Interviewer: An arginine on a helix of the target sits ringed by both chains of our antibody Fv. The target is UPF0102 protein FPZ44_13585, from Paenibacillus.

Its sequence: MTERKPSSTRGVQRNRREMGKQAEQQAEQYITRIGWTIVARNWRCRQGELDLIARDGEWWVFIEVRSRTEGGSFGTAREAIDIRKQQQVRVIVEQYIHRYRLYEAKIRCDAIIITYPRQGDASSELEHIAHAF

The starting design: VH: QVQLVQSGAEVKKPGASVKVSCKASGYTFTHHFMNWMRQAPGQGLEWMGWIDANQGRTTYADKFQGRVTFTLDTSISTAYMELSRLRSDDTAVYYCARESYLNKRPVFIIDIWGQGTLVTVSS VL: DVVMTQSPLSLPVTLGQPASISCRSSQSLVYSDGKNYLHWYLQKPGQSPQLLIYLASNRFSGVPDRFSGSGSGTDFTLKISRVEAEDVGVYYCMQMIGATSTFGQGTKLEIK

Predicted starting complex, target first:
């Protein structure tokens, strides 16, 4: 009888996926706290997925959620959403507009950056970047 | 250490305005909401609203809409609450308090409070 | 507006005896995640409020296990199994389910 060790790569990927889900939960609670209406979560089309879609009055706000660990290898805005990801998101947003015929709606794309502390019990921090791209 | 230090007590006449300051230290000021509460002598806590220190967005409780204004000076990590057209029943201790996300529980809560500022409104 | 109603408003208790405080909301405090967005605070004499219980039933860090919270939807209870002298103060429930927050009127606990 030999016990198989889980891959260290699988452990790291599982940890990042769990942190990403936790960040999306925080972002959703933040959006509710500021009084916006959540329209959709993880909206999918053939081109990809949008994390959160919300209404702020007349605005349709498409929200990308990113997470990082404090003191990590990534910067805030530059490391969170690069130009290629911004273009991918824009394509998916255009699919949403076509699907729901939002051709005259006010549209914006925001980013929410969640920073987790290195000390496990400290609160996470949230940065909301309006009109991020 | 996370700390909120408020300005000193004020005595005002009816019809005047008051502006209470709340200086934050020990955390990233622009990553949290600041809530404001008040407590009249011998009475309970009353939530007045919040300001998003990042975006400047505000929400005011209906009772205070039109009389209260929250502002920021992010260069000195300071939040302000201004209450206008003061009445005698505005006599209270005013508190600022930080709103934080407890990531392992998970939830937004109001976790750190200032020491309070007594505002007395008398003729 | 969500209205929060506490009872009793005054609660004299003999040391070592249990205490129970009720809080009722005018609307359900259950969010789409199934959690109750109701928190309990204690304001000791001369002090600022401090968090005791979050999400109806979870003790905040450093809170003694004689404090417990329960309830769901619109009806919530804070219990102290054995009251100690340091428990004197005013207890508040507070809702944070949406964009606004509301405190109950407070329950003043005192030793008789």
């Amino acid at each position: 009888m030999t016990e198989r060790k889980p891959s260290s790569t699988r452990g790291v990927q599982r940890n990042r996926r769990e942190m990403g889900k936790q960040a999306e939960q925080q972002a959703e609670q933040y959006i509710t706290r500021i009084g916006w209406t959540i329209v959709a979560r993880n909206w999918r089309c053939r081109q990809g997925e949008l994390d959160l879609i919300a209404r702020d009055g007349e605005w349709w706000v498409f929200i990308e959620v990113r997470s990082r660990t404090e003191g990590g290898s990534f910067g805030t805005a530059r490391e969170a959403i690069d130009i290629r990801k911004q273009q991918q998101v824009r394509v998916i947003v255009e699919q949403y507009i076509h699907r729901y015929r939002l051709y005259e709606a006010k549209i914006r794309c925001d980013a929410i950056i969640i920073t987790y502390p290195r000390q496990g019990d400290a609160s996470s921090e949230l940065e909301h970047i309006a009109h991020a791209f | 250490q996370v700390q909120l230090v408020q300005s000193g007590a004020e005595v005002k006449k009816p019809g005047a305005s008051v502006k209470v300051s709340c200086k934050a230290s020990g955390y990233t000021f622009t990553h949290h909401f600041m809530n404001w509460m008040r407590q009249a002598p011998g009475q309970g806590l009353e939530w007045m609203g919040w300001i998003d220190a990042n975006q400047g967005r505000t929400t005011y409780a209906d009772k205070f809409q039109g009389r209260v204004t929250f502002t920021l000076d992010t260069s000195i990590s300071t939040a302000y609450m201004e209450l206008s057209r003061l009445r005698s029943d505005d006599t209270a201790v005013y508190y600022c308090a930080r709103e934080s996300y407890l990531n392992k529980r998970p939830v937004f809560i109001i976790d750190i409070w200032g020491q309070g500022t007594l505002v007395t409104v008398s003729s | 507006d969500v209205v929060m109603t506490q009872s009793p408003l005054s609660l004299p208790v003999t040391l070592g005896q249990p205490a129970s405080i009720s809080c009722r909301s005018s609307q359900s405090l259950v969010y789409s995640d199934g959690k109750n967005y109701l928190h309990w605070y204690l304001q000791k004499p001369g002090q600022s409020p401090q968090l005791l219980i979050y999400l109806a039933s979870n003790r905040f860090s450093g809170v003694p296990d004689r404090f417990s919270g329960s309830g769901s939807g619109t009806d919530f209870t804070l219990k102290i199994s054995r009251v100690e002298a340091e428990d004197v103060g005013v207890y508040y429930c507070m809702q944070m389910i949406g964009a606004t927050s509301t405190f109950g009127q407070g329950t003043k606990l005192e030793i008789k």

What surrounds that arginine?

Designer: Every structure and outcome here is predicted, and none is measured. The arginine, R33, forms a salt bridge with H:E99, lies against H:F33 and H:W50, and hydrogen-bonds to H:N35 and CDR-L3. H: and L: mark the binder's heavy and light chains, each numbered sequentially, and target residues have no prefix. Each candidate is built on and compared with the reference, the best design so far.

Interviewer: The first replacement is H:P106T, at a CDR-H3 proline that grazes Q25 and Q29. What happens?

Designer: Predicted binding is essentially unchanged. Threonine only brushes the same glutamines, so the starting design remains the reference.

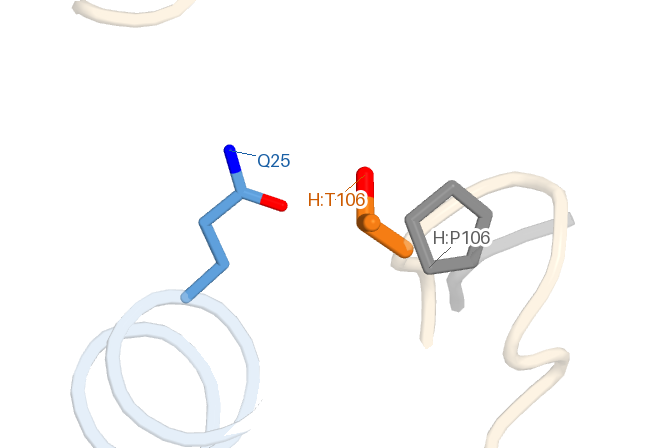
H:P106T beside Q25, with the old side chain gray, the new one orange and the target blue. In every panel, a dashed line is a polar contact in that particular model; the description keeps to bonds found in a majority of the models.

Interviewer: In CDR-H2, H:Q55 rests on H128 and hydrogen-bonds to its backbone. What about H:Q55D?

Designer: Predicted binding is far weaker, with no reliable pose. A negative charge probably sits poorly against this strand, where it would have to shed water. Glutamine stays.

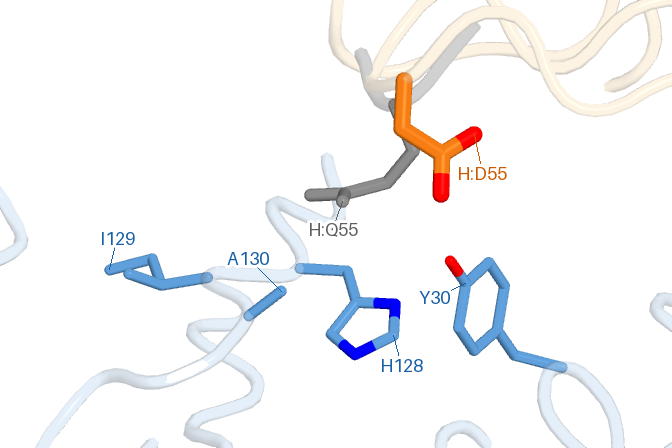
H:Q55D with Y30, H128, I129 and A130.

Interviewer: L:S101, in CDR-L3, hydrogen-bonds to R33. How does L:S101F fare?

Designer: It gives much weaker predicted binding and is dropped. The pose is uncertain, but phenylalanine lacks the hydroxyl and may crowd the arginine.

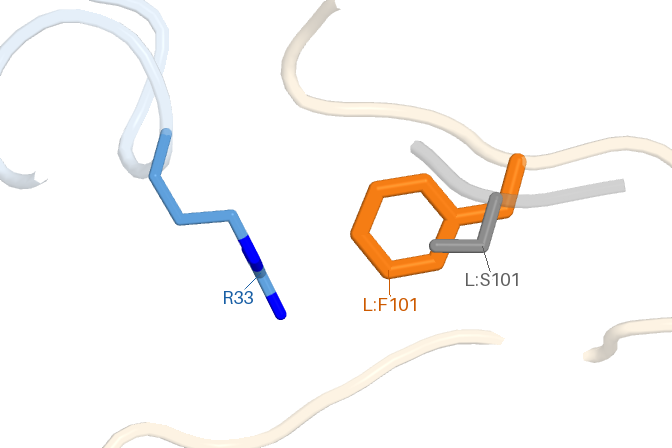
L:S101F next to R33.

Interviewer: And H:W50D, at the CDR-H2 tryptophan lying against R33 and I34?

Designer: Predicted binding is far weaker, so tryptophan remains. No dependable arrangement emerges. Aspartate could in principle pair with arginine, but it likely cannot replace a broad ring covering both residues.

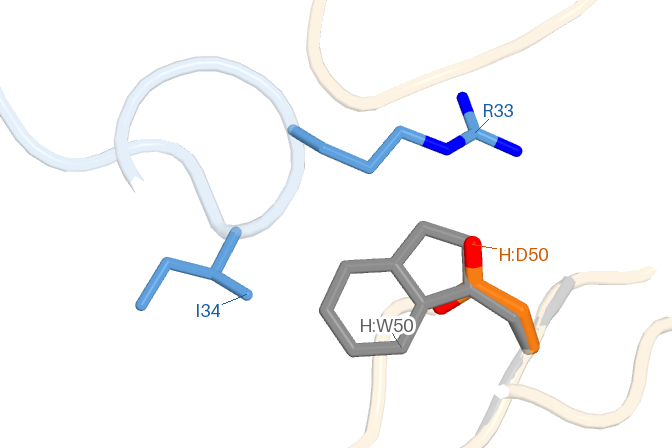
H:W50D laid onto the reference pose, with R33 and I34.

Interviewer: What does H:Q55E do at the glutamine touching H128?

Designer: This candidate is set aside with much weaker predicted binding and no settled pose. Glutamate has nearly glutamine's shape, but is charged and lacks its hydrogen-bond donor. Taken with aspartate, it suggests that this spot disfavors acids.

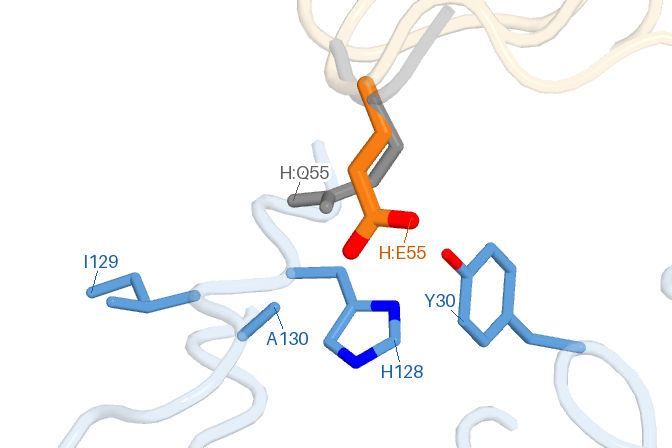
H:Q55E near Y30, H128, I129 and A130.

Interviewer: In CDR-H1, H:H31 hydrogen-bonds to E125 and leans on E125 and L126. What comes of H:H31R?

Designer: Predicted binding is stronger, and this becomes the reference. Arginine keeps only the packing against E125. Elsewhere, H:R57 meets I34 and H:N103 leaves Y116. These contacts don't explain the gain, though a positive charge plausibly suits a strand carrying E125 and E127.

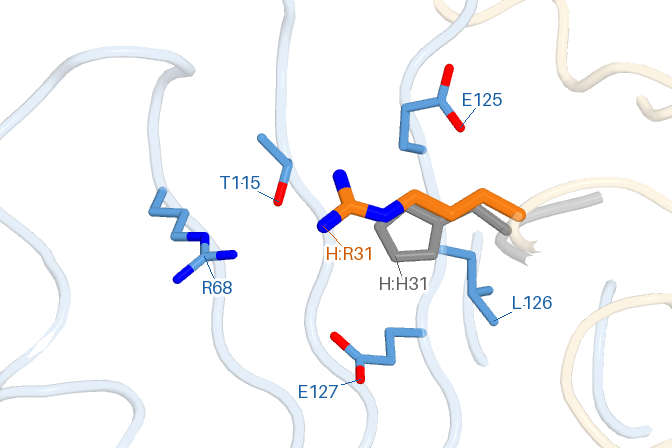
H:H31R among R68, T115, E125, L126 and E127.

Interviewer: Next, H:Q55L comes with H:F108I. The glutamine still bonds to the H128 backbone, and the CDR-H3 phenylalanine sits against Q29 and Y30. What is the result?

Designer: The pair makes predicted binding stronger, and both carry forward. H:L55 rests on H128 without the hydrogen bond, so that bond appears dispensable. H:I108 touches Q29 and R33, and its backbone bonds to Q29. H:R31 also gains a salt bridge with E127, and H:T28 bonds to E125. The aliphatic side chains may seat the loops better, but neither earns the credit alone.

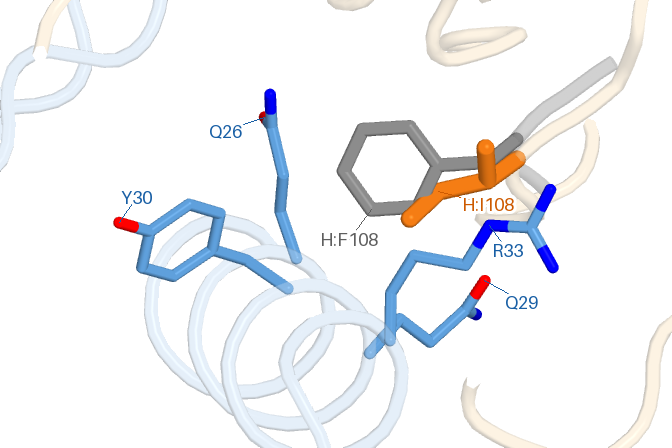
H:F108I with Q26, Q29, Y30 and R33.

Interviewer: How about H:H32Y, H:E99D and H:P106T together? In the reference, H:H32 skims S123, while H:E99 lies along R33 and pairs with its charge. H:P106 now touches Q25 and has a backbone hydrogen bond to Q29.

Designer: Predicted binding is stronger, and all three enter the reference. H:Y32 covers S123, S124 and E125 and bonds to the S124 backbone. H:D99 keeps the salt bridge without the packing. H:T106 retains the Q29 bond and spreads over Q22, Q25 and Q26. The wider coverage may outweigh the loss of backbone bonds from L:G98 and L:T100 to R33. Threonine alone is neutral in the starting design, and the contributions here cannot be separated.

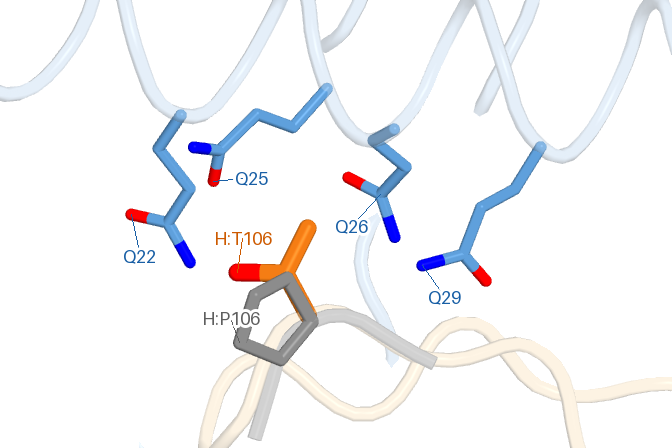
H:P106T alongside Q22, Q25, Q26 and Q29.

Interviewer: H:R31 lies against E125 and E127, forming a salt bridge with the latter. What follows from H:R31Y?

Designer: Far weaker predicted binding, without a trustworthy pose. Tyrosine probably puts a bulky neutral ring where the glutamates favor a positive charge. Arginine is kept.

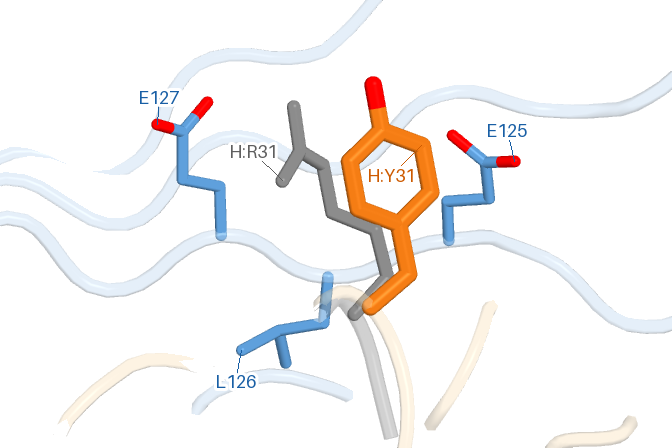
H:R31Y laid onto the reference pose, with E125, L126 and E127.

Interviewer: Another candidate combines H:T106H and L:M96Q. The threonine contacts the helix's glutamines, and the CDR-L3 methionine touches R33. How does it do?

Designer: Its predicted binding is much weaker, and neither replacement is retained. The placement is unclear. Histidine might crowd the helix, or glutamine might disturb the surroundings of R33.

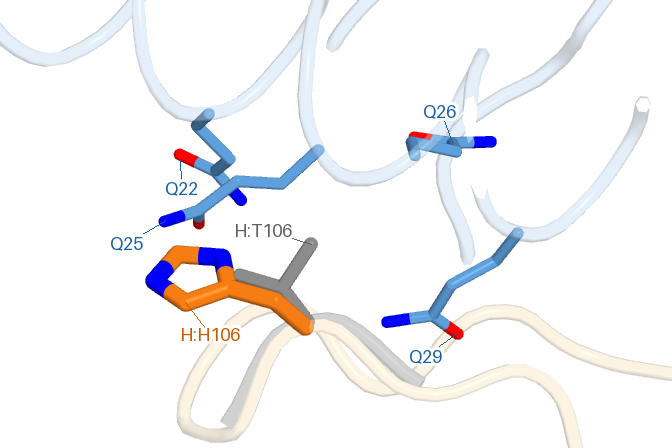
H:T106H with Q22, Q25, Q26 and Q29.

Interviewer: And H:T106G with H:I108F? That changes the same threonine, plus the isoleucine that touches Q29 and bonds to it through the backbone.

Designer: Predicted binding comes out far weaker, so the reference stands. There is no convincing pose to inspect. Glycine removes a side chain and may loosen the loop. Phenylalanine is accommodated in earlier references, but could fit less well here.

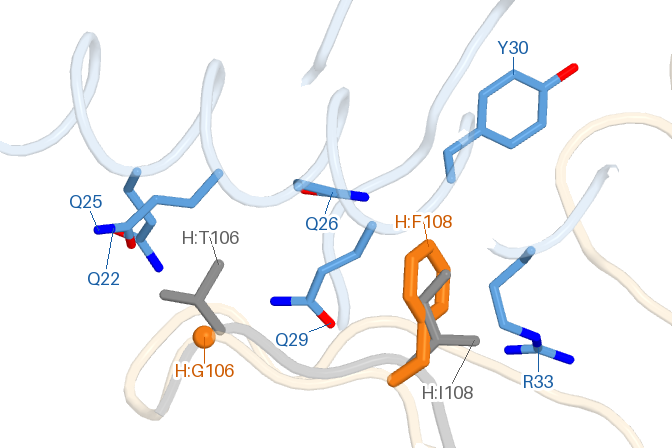
H:I108F and H:T106G with Q22, Q25, Q26, Q29, Y30 and R33.

Interviewer: H:Y32 spans S123 to E125 and bonds to the S124 backbone. What does H:Y32S do?

Designer: It leaves predicted binding much weaker. Serine makes no lasting target contact, and L:S32 loses a hydrogen bond to R41, although H:N103 gains one to the A122 backbone. A hydroxyl apparently needs the ring's reach and surface here, so tyrosine stays.

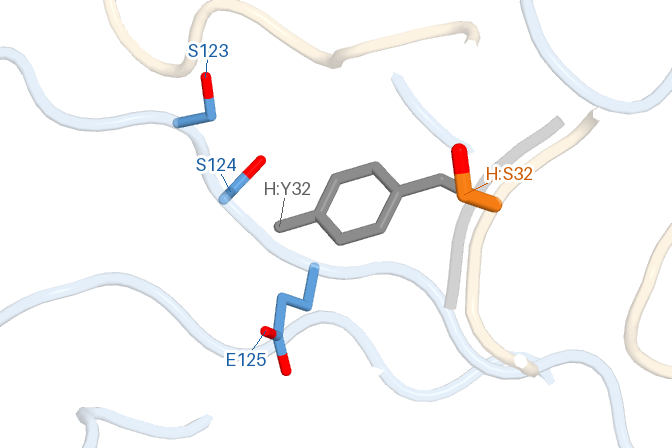
H:Y32S beside S123, S124 and E125.

Interviewer: Its neighbor H:F33 presses against Y30, R33 and I34. What about H:F33I?

Designer: Stronger predicted binding makes this the reference. Isoleucine touches only Y30, but H:D52 now also packs against Y30, while H:N54 meets H128 and bonds to the L126 backbone. The smaller side chain may let CDR-H2 settle closer.

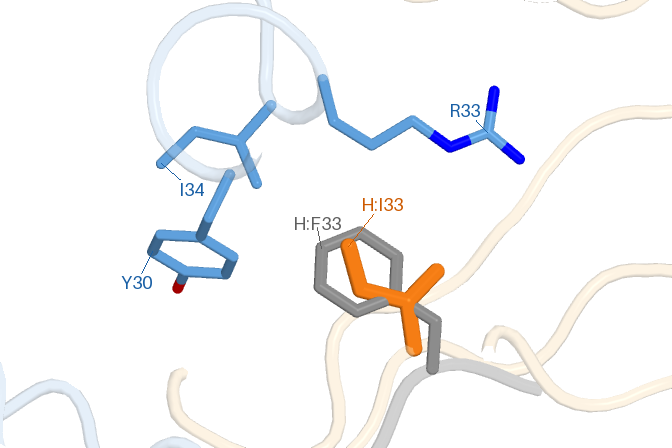
H:F33I with Y30, R33 and I34.

Interviewer: Now take H:L55N, H:D99S and H:V107H. The leucine rests on H128 and A130, the aspartate pairs with R33, and the valine grazes Q26 and Q29. What happens?

Designer: Predicted binding is far weaker, the pose is unresolved, and all three are discarded. Losing the salt bridge or the nonpolar packing could be responsible, as could histidine's bulk.

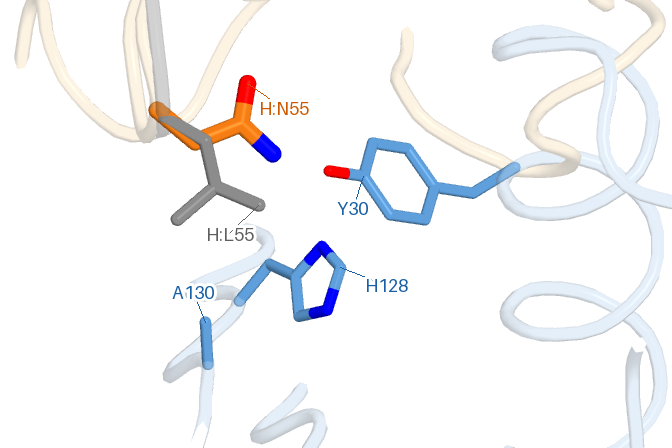
H:L55N laid onto the reference pose, with Y30, H128 and A130.

Interviewer: What of H:R105N, H:I109T and H:D111N, at CDR-H3 positions with no consistent target contact?

Designer: Predicted binding stays about level, and the reference is unchanged. The new residues also stay off the target, which probably explains the indifference, although H:I108 loses its contact with R33.

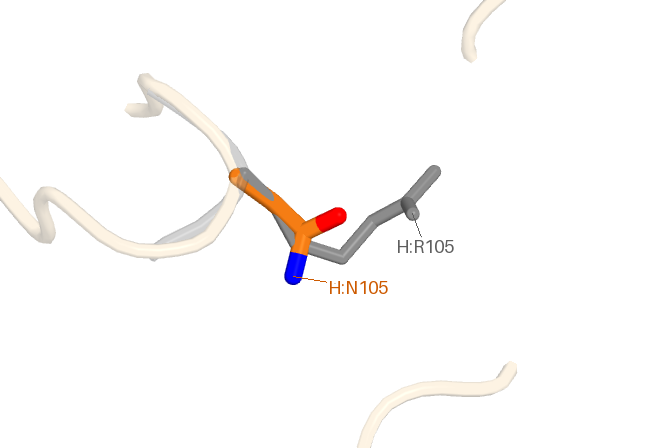
H:R105N, with no target residue close enough to draw.

Interviewer: Which design is best overall?

Designer: The one carrying H:H31R, H:H32Y, H:F33I, H:Q55L, H:E99D, H:P106T and H:F108I, with the light chain unchanged. Its predicted binding is far stronger than the starting design's, and its interface is modelled with confidence.

Its sequence: VH: QVQLVQSGAEVKKPGASVKVSCKASGYTFTRYIMNWMRQAPGQGLEWMGWIDANLGRTTYADKFQGRVTFTLDTSISTAYMELSRLRSDDTAVYYCARDSYLNKRTVIIIDIWGQGTLVTVSS VL: DVVMTQSPLSLPVTLGQPASISCRSSQSLVYSDGKNYLHWYLQKPGQSPQLLIYLASNRFSGVPDRFSGSGSGTDFTLKISRVEAEDVGVYYCMQMIGATSTFGQGTKLEIK

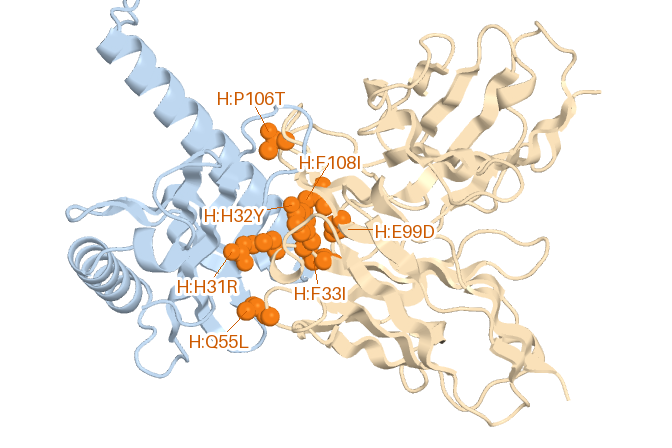
The whole final complex, with the target pale blue, the binder pale orange and the side chains that differ from the start as orange spheres.

Interviewer: So what does this target want from a binder?

Designer: The predictions favor enclosing R33 with an acid at H:99, tryptophan at H:50, methionine at L:96 and small hydrogen-bonding partners at H:35 and L:101. Along the same helix, they favor compact branched side chains: isoleucine at H:33 and, with support only from combined replacements, threonine at H:106 and isoleucine at H:108. L:Y31 and L:Y37 add hydrogen bonds there.

From S124 to A130, they favor tyrosine at H:32, a positive charge at H:31 facing the glutamates, asparagine at H:54 bonding to the target backbone, and an uncharged side chain such as leucine at H:55.

They argue against acids at H:55, aspartate at H:50, a bulky ring at L:101, tyrosine at H:31 and a short side chain at H:32. Glycine or histidine at H:106 and loss of the acid at H:99 also look risky, though each appears only alongside other replacements.